Mutating a nanobody against a DUF3811 protein

The target is a DUF3811 domain-containing protein from Gammaproteobacteria, possibly just one domain of it.

Target sequence: MNRLTNLTPAEKKFIDDAIAAAERAAGKKLNQPNRHIVLNRARAQIESQRYADRQRALREDERQQSDFAWSRPRAPRR

Starting nanobody: EVQLQESGGGLVQAGGSLRLSCAASGSLSNFFFVGWYRQAPGKQREVVAVILLNEVIFYVDSVKGRFTISRDNAKNTVYLQMNSLKPEDTAVYYCNVGRLSGSGYGEWGKGTLVTVSS

Here is the predicted structure of the unmutated complex.
């Protein structure tokens, strides 16, 4: 699977916005090498965000399993 | 949000030089672009020089070979070295930055006035 072939609409907009922002900042259209540099940085940020989302989901799953295991039995304590 | 303050402007004779500074309140290495812009009286603000992604530099054609943008990440400062100044370079100069996360330009500061006498 191409890592970016399944872009969400928000991710597609993010890439488009990155190109537009770069061209506005430079005051000119980007040639293909500079466009590629911007695309690669935007894709890297998308992959970083996807990785962070997966890690957050994994930590939540681990916490739920830990909370289940750490549930205090109602045994008397004296 | 980063705060920016321009300095270094002044009155200079044609052919002279000035170095502008832009002090940032935060790290410049995190920005998608850092740039200098200028606005002459009665005209729209235009791009002068930009560093994109910490590596690609753009200049407007009218300043190529005369102006140099640079930065010092340790001081969180971007510079514009302006050589061979011409009366048409007279303007208020601004720095600004942008982040990849879809924000446009940051807040514009007051700028620093450069006046080039003939």

The site spans an alanine-rich helical stretch from Phe14 to Ala26, a loop containing Gly27 and Lys28, and a second helical stretch from Asn34 to Arg41. Numbering runs sequentially along each chain, with no antibody scheme. Every structure and binding outcome here comes from computational prediction, not measurement.

Each design mutates the incumbent, the best nanobody so far. Mutated residues always belong to the nanobody, and their contact partners to the target.

Problem: Phe58 in CDR2 rests on Ala26, Lys28 and Leu30, and Leu100 in CDR3 on Phe14, Ala18, Arg41 and Gln45. With F58L/L100T, would you predict a stronger or weaker binder?

Solution: Weaker. No reliable pose emerges. Small, polar threonine may cover the hydrophobic Phe14 patch poorly, though either mutation could be responsible.

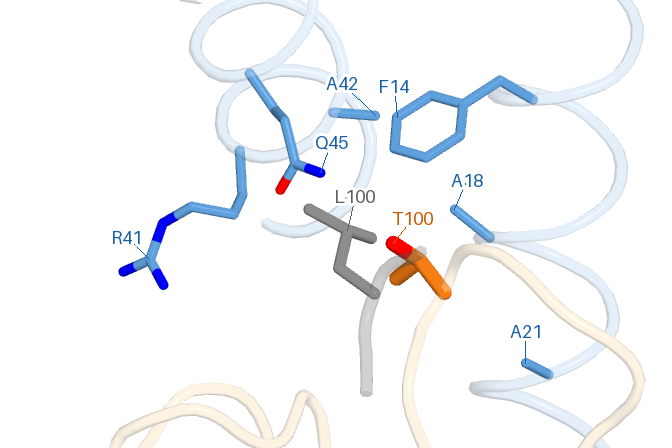
L100T laid onto the earlier pose near Phe14, Ala18 and Arg41, with the old side chain gray, the new one orange and target residues blue. Only one of the repeated predictions is pictured each time, with dashes for its possible hydrogen bonds; a bond that most other predictions lack is treated as absent in the text.

Problem: Phe32 in CDR1 covers Ala18, Ala21, Ala22 and Val38. In CDR2, Glu55 grazes Ile37 and Tyr59 grazes Lys28. Could F32L/E55D/Y59Q weaken the predicted interaction?

Solution: Yes, it likely does, and the binding mode becomes uncertain. Alanines leave a shallow surface that a broad ring may fill better than leucine, but the other mutations cloud that inference.

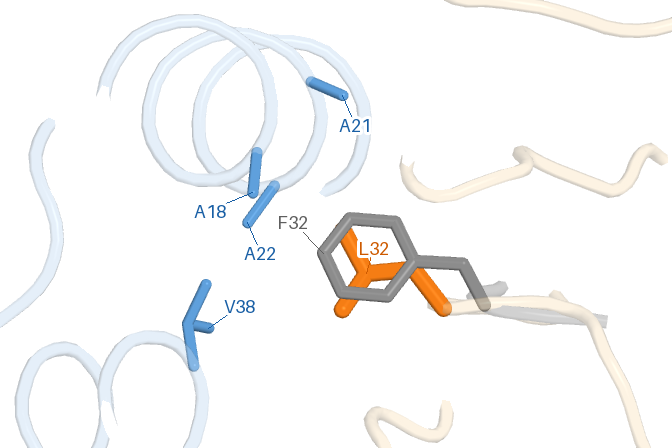
F32L beside target Ala18, Ala21, Ala22 and Val38.

Problem: Phe33 in CDR1 lies against Ala25, while Ser101 in CDR3 brushes Phe14 and Gln45. Which direction does predicted affinity move with F33I/S101A?

Solution: Sharply downward, with no dependable pose. Branched isoleucine may be a poor substitute for a flat ring over Ala25, although S101A could contribute.

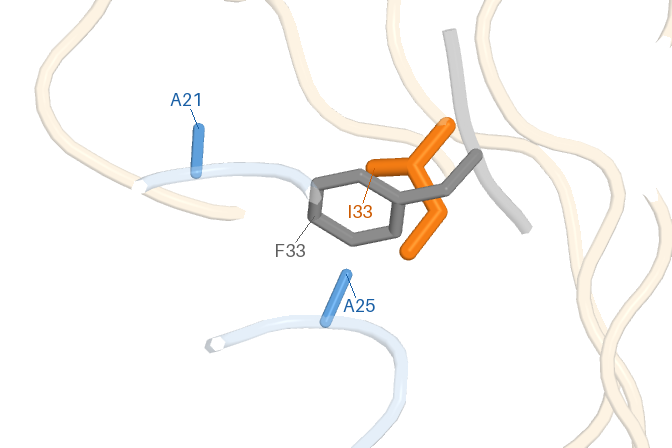
F33I beside target Ala21 and Ala25.

Problem: Phe33 touches Ala25, Leu52 in CDR2 touches Ala22, and Arg99 in CDR3 has no steady partner. How is predicted binding affected by F33W/L52I/R99K?

Solution: Positively, and this becomes the incumbent. The pose shifts. Trp33 spreads across Ala21, Arg24 and Ala25, Ile52 keeps Ala22, and Lys99 makes a backbone hydrogen bond with Arg24. The nanobody's Leu53 gains a backbone hydrogen bond with Arg41 but leaves Ile37, and its Phe32 leaves Val38. The larger ring plausibly suits the shallow helix face, but no mutation can claim the gain alone.

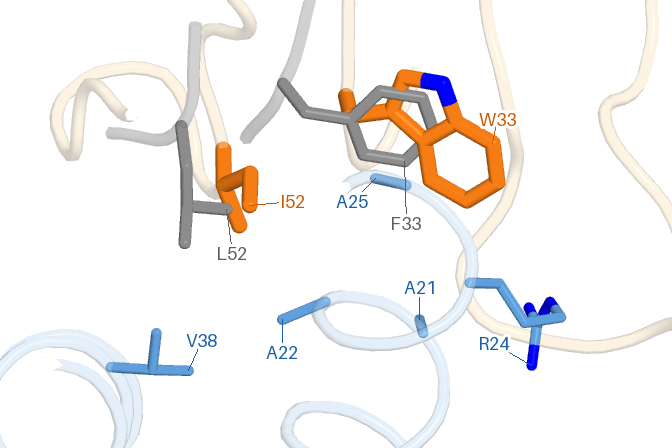
F33W/L52I among target Ala21, Ala22, Arg24, Ala25 and Val38.

Problem: Gly102 in CDR3 makes a backbone hydrogen bond with Arg24. Hypothetically, would G102L make predicted binding worse or better?

Solution: Worse. Leu102 only skims Arg24, and both its hydrogen bond and that of the nanobody's Lys99 disappear. Glycine probably allows a loop shape that leucine disfavors.

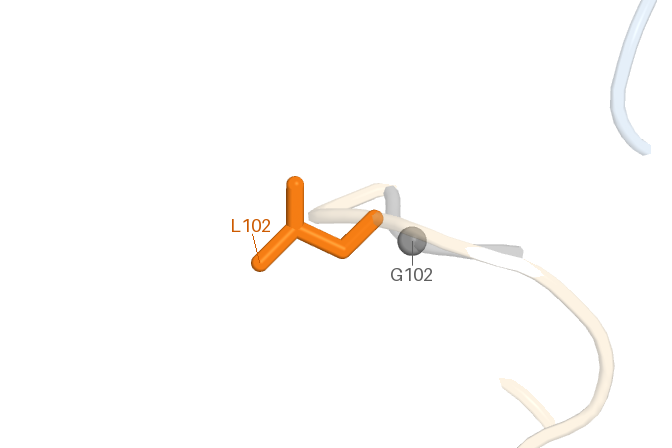
G102L, with no target residue near enough to be drawn.

Problem: In the incumbent's pose, Phe58 sits against Asn34 and Val38. With F58S, would you predict a stronger or weaker binder?

Solution: Stronger, so F58S is carried forward. Ser58 hardly reaches Ala26 and Lys28, but the nanobody's Val50 now meets Ala25 and Ala26, and its Ile52 adds Ala25. Some contacts go, including Trp33's with Ala21. Removing the ring seems to let CDR2 settle onto the end of the helix.

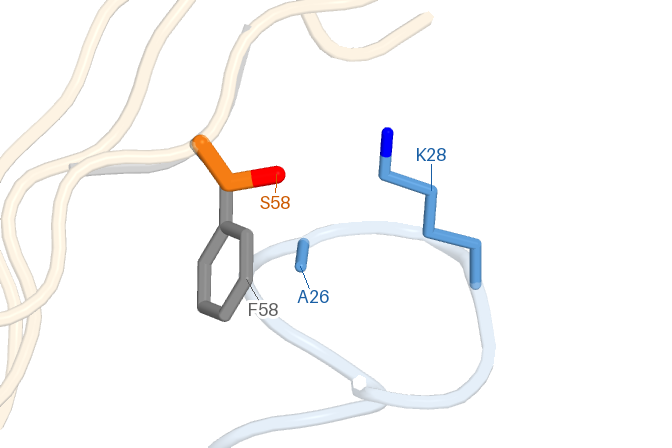
F58S near target Ala26 and Lys28, with the old binder laid onto the new pose.

Problem: Phe32 covers Ala18, Ala21 and Ala22, Ser58 grazes Ala26 and Lys28, and Tyr105 in CDR3 leans on Arg24. Could F32Y/S58P/Y105P weaken the predicted interaction?

Solution: Yes, greatly, and no convincing pose remains. Tyrosine brings a hydroxyl to a nonpolar patch, while each proline restricts the backbone and removes a hydrogen bond donor. Any of these could be the cause.

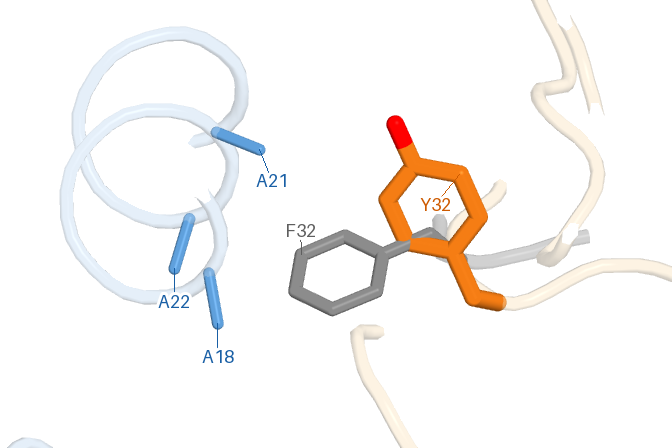
F32Y laid onto the earlier pose beside target Ala18, Ala21 and Ala22.

Problem: Leu53 in CDR2 contacts Val38 and Arg41, with a backbone hydrogen bond to the latter. Gly104 in CDR3 has a backbone hydrogen bond with Arg24, which Tyr105 also touches. Which direction does predicted affinity move with L53T/G104S/Y105I?

Solution: Downward. Thr53 keeps only its packing against Arg41, Ser104 and Ile105 have no steady partners, and the nanobody's Glu55 loses its salt bridge to Arg41. Loosening the grip on both arginines probably explains the decline.

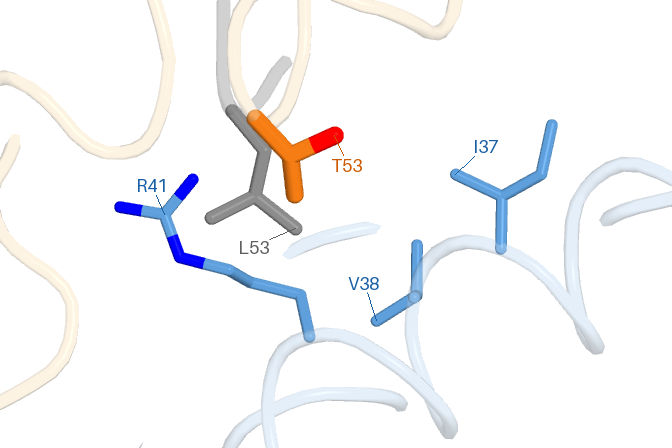
L53T beside target Ile37, Val38 and Arg41.

Problem: Val56 in CDR2 meets Asn34 and Ile37, and Leu100 meets Phe14, Asp17 and Ala18. How is predicted binding affected by V56I/L100I?

Solution: Positively, giving a new incumbent. Both isoleucines keep the same partners, so the contacts don't explain the gain. An extra carbon at 56 or different branching at 100 may fit more snugly.

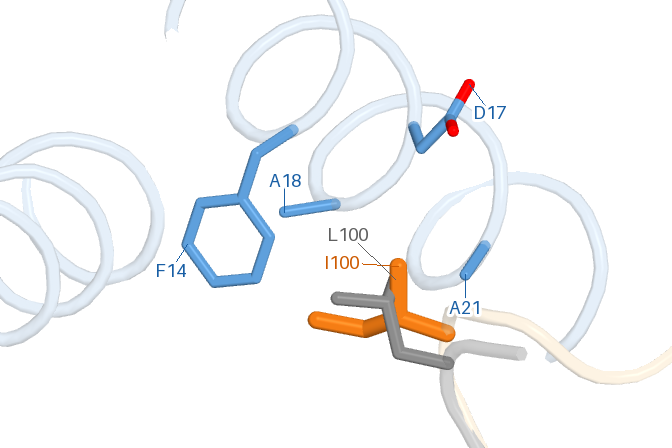
L100I beside target Phe14, Asp17, Ala18 and Ala21.

Problem: Trp33 rests on Ala25, Ser58 grazes Ala26 and Lys28, and Tyr105 lies against Arg24 and hydrogen bonds to its backbone. Hypothetically, would W33F/S58F/Y105D make predicted binding worse or better?

Solution: Much worse. Phe33 keeps Ala25 and Phe58 presses on Ala26 and Lys28, but Asp105 finds no steady partner despite its charge complementing Arg24. The nanobody's Tyr59 loses its backbone hydrogen bond with Lys28. Renewed bulk at 58 is one suspect, given the earlier result with serine.

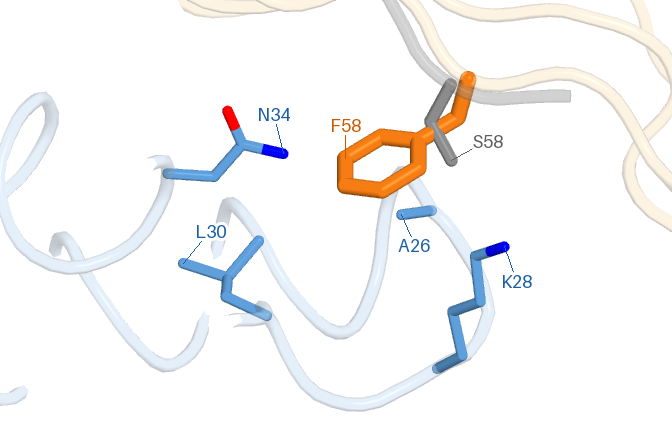
S58F beside target Ala26, Lys28, Leu30 and Asn34.

Problem: Leu53 nestles against Val38 and Arg41. With L53F, would you predict a stronger or weaker binder?

Solution: Weaker. Phe53 retains both partners and the backbone hydrogen bond, and even reaches Gln45, so the contacts don't account for the loss. The rigid ring may fit less comfortably than leucine.

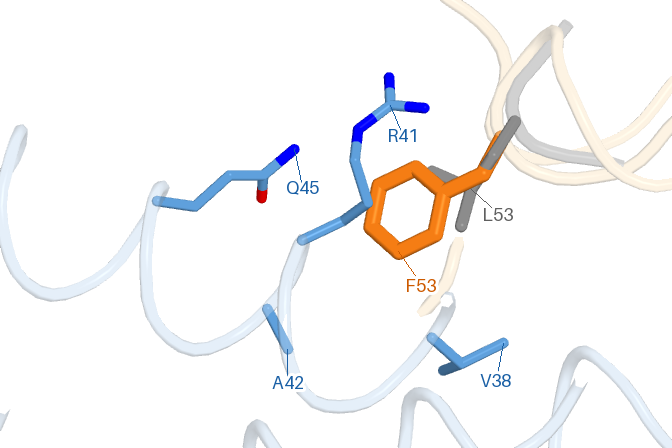
L53F beside target Val38, Arg41, Ala42 and Gln45.

Problem: Trp33 touches Ala25, Ile52 touches Ala22 and Ala25, and Tyr105 holds Arg24. Could W33V/I52V/Y105G weaken the predicted interaction?

Solution: Yes, severely, leaving no trustworthy pose. All three side chains shrink, and the target's alanines are probably too short to fill the gaps.

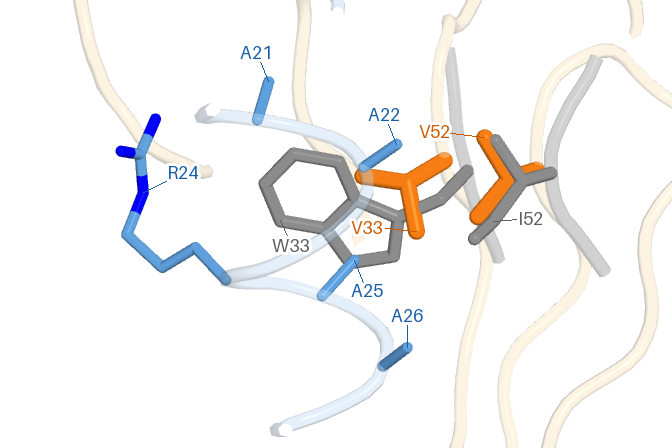
W33V/I52V near target Ala21, Ala22, Arg24, Ala25 and Ala26.

Problem: Ile56 meets Asn34 and Ile37, Tyr59 has a backbone hydrogen bond with Lys28, and Tyr105 holds Arg24. Which direction does predicted affinity move with I56V/Y59V/Y105R?

Solution: Steeply downward. Both valines preserve their contacts, but Arg105 makes no steady one. The nanobody's Gly104 loses its bond to Arg24, and its Ile52 leaves Ala25. Repulsion between Arg105 and Arg24 is a possible cause, though it isn't tested alone.

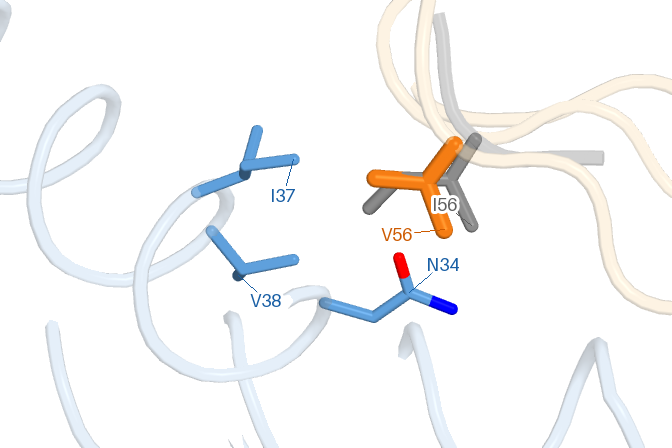
I56V beside target Asn34, Ile37 and Val38.

Problem: Ile100 covers Phe14, Asp17 and Ala18. How is predicted binding affected by I100V?

Solution: It isn't, really, and the incumbent stays. Val100 trades Phe14 for Ala21 while keeping the other two. A slightly smaller branched hydrophobe apparently serves about as well.

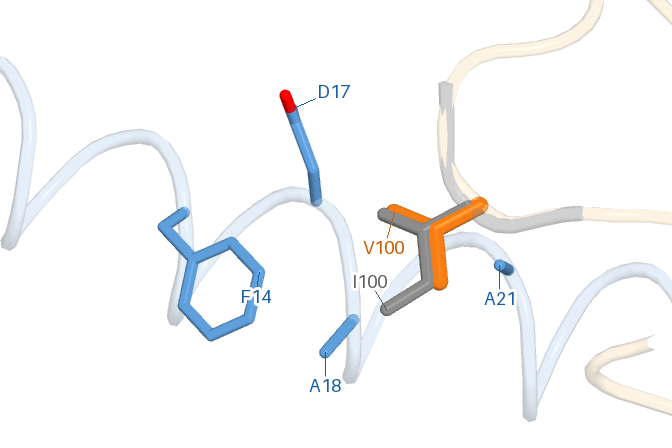
I100V beside target Phe14, Asp17, Ala18 and Ala21.

Problem: Tyr105 lies along Arg24 and hydrogen bonds to its backbone. Hypothetically, would Y105T make predicted binding worse or better?

Solution: Neither, so the incumbent stands. Thr105 has no steady partner, which suggests that tyrosine's contacts are dispensable. The earlier declines involving position 105 may therefore reflect the accompanying mutations or the particular replacements.

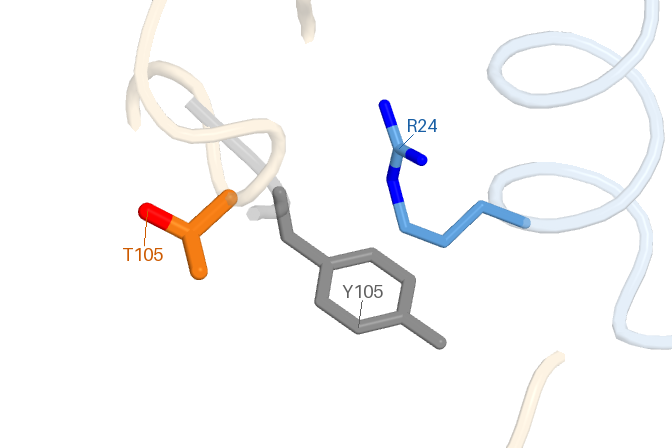
Y105T beside target Arg24.

Problem: Phe32 covers Ala18, Ala21 and Ala22, and Gly104 has its backbone hydrogen bond with Arg24. With F32R/G104D, would you predict a stronger or weaker binder?

Solution: Far weaker, with no credible pose. Arginine brings charge to a nonpolar patch, and aspartate may distort a loop that relies on glycine. Their effects can't be separated.

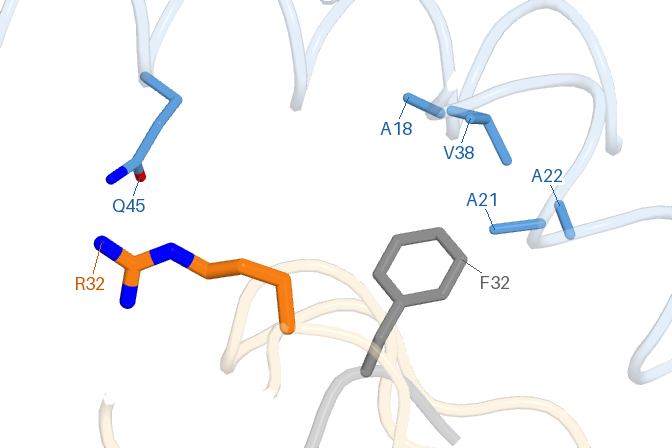
F32R beside target Ala18, Ala21, Ala22, Val38 and Gln45.

The best design overall carries F33W/L52I/V56I/F58S/R99K/L100I. It is predicted to bind far better than the starting nanobody, with a confidently modelled interface.

Final nanobody: EVQLQESGGGLVQAGGSLRLSCAASGSLSNFFWVGWYRQAPGKQREVVAVIILNEIISYVDSVKGRFTISRDNAKNTVYLQMNSLKPEDTAVYYCNVGKISGSGYGEWGKGTLVTVSS

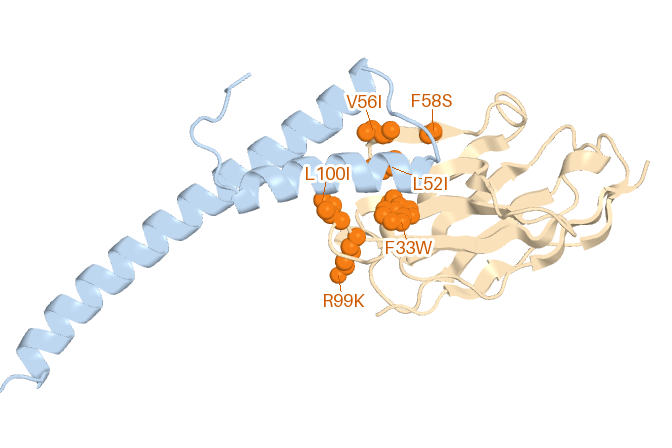
The final complex, with the target pale blue, the nanobody pale orange and side chains that differ from the start as orange spheres.

The predictions favor hydrophobic cover for the target's alanine-rich helix. The nanobody supplies Phe32 over Ala18, Ala21 and Ala22, Trp33 over Ala25, and aliphatic Val50 and Ile52 alongside. Isoleucine or valine at 100 suits the patch around Asp17 and Ala18. On the second helix, they favor leucine at 53 against Val38 and Arg41, with Ile56 by Asn34 and Ile37 and Glu55 forming a salt bridge to Arg41.

At the edges, the modelled interface favors small serine at 58 and glycines at 102 and 104 by the target's Arg24, while 105 accepts tyrosine or threonine. The clearest things to avoid are phenylalanine at 53 or 58 and leucine at 102. Replacing Phe32 or Gly104, or putting a branched aliphatic residue at 33, also looks unfavorable, although that evidence comes only from combined mutations.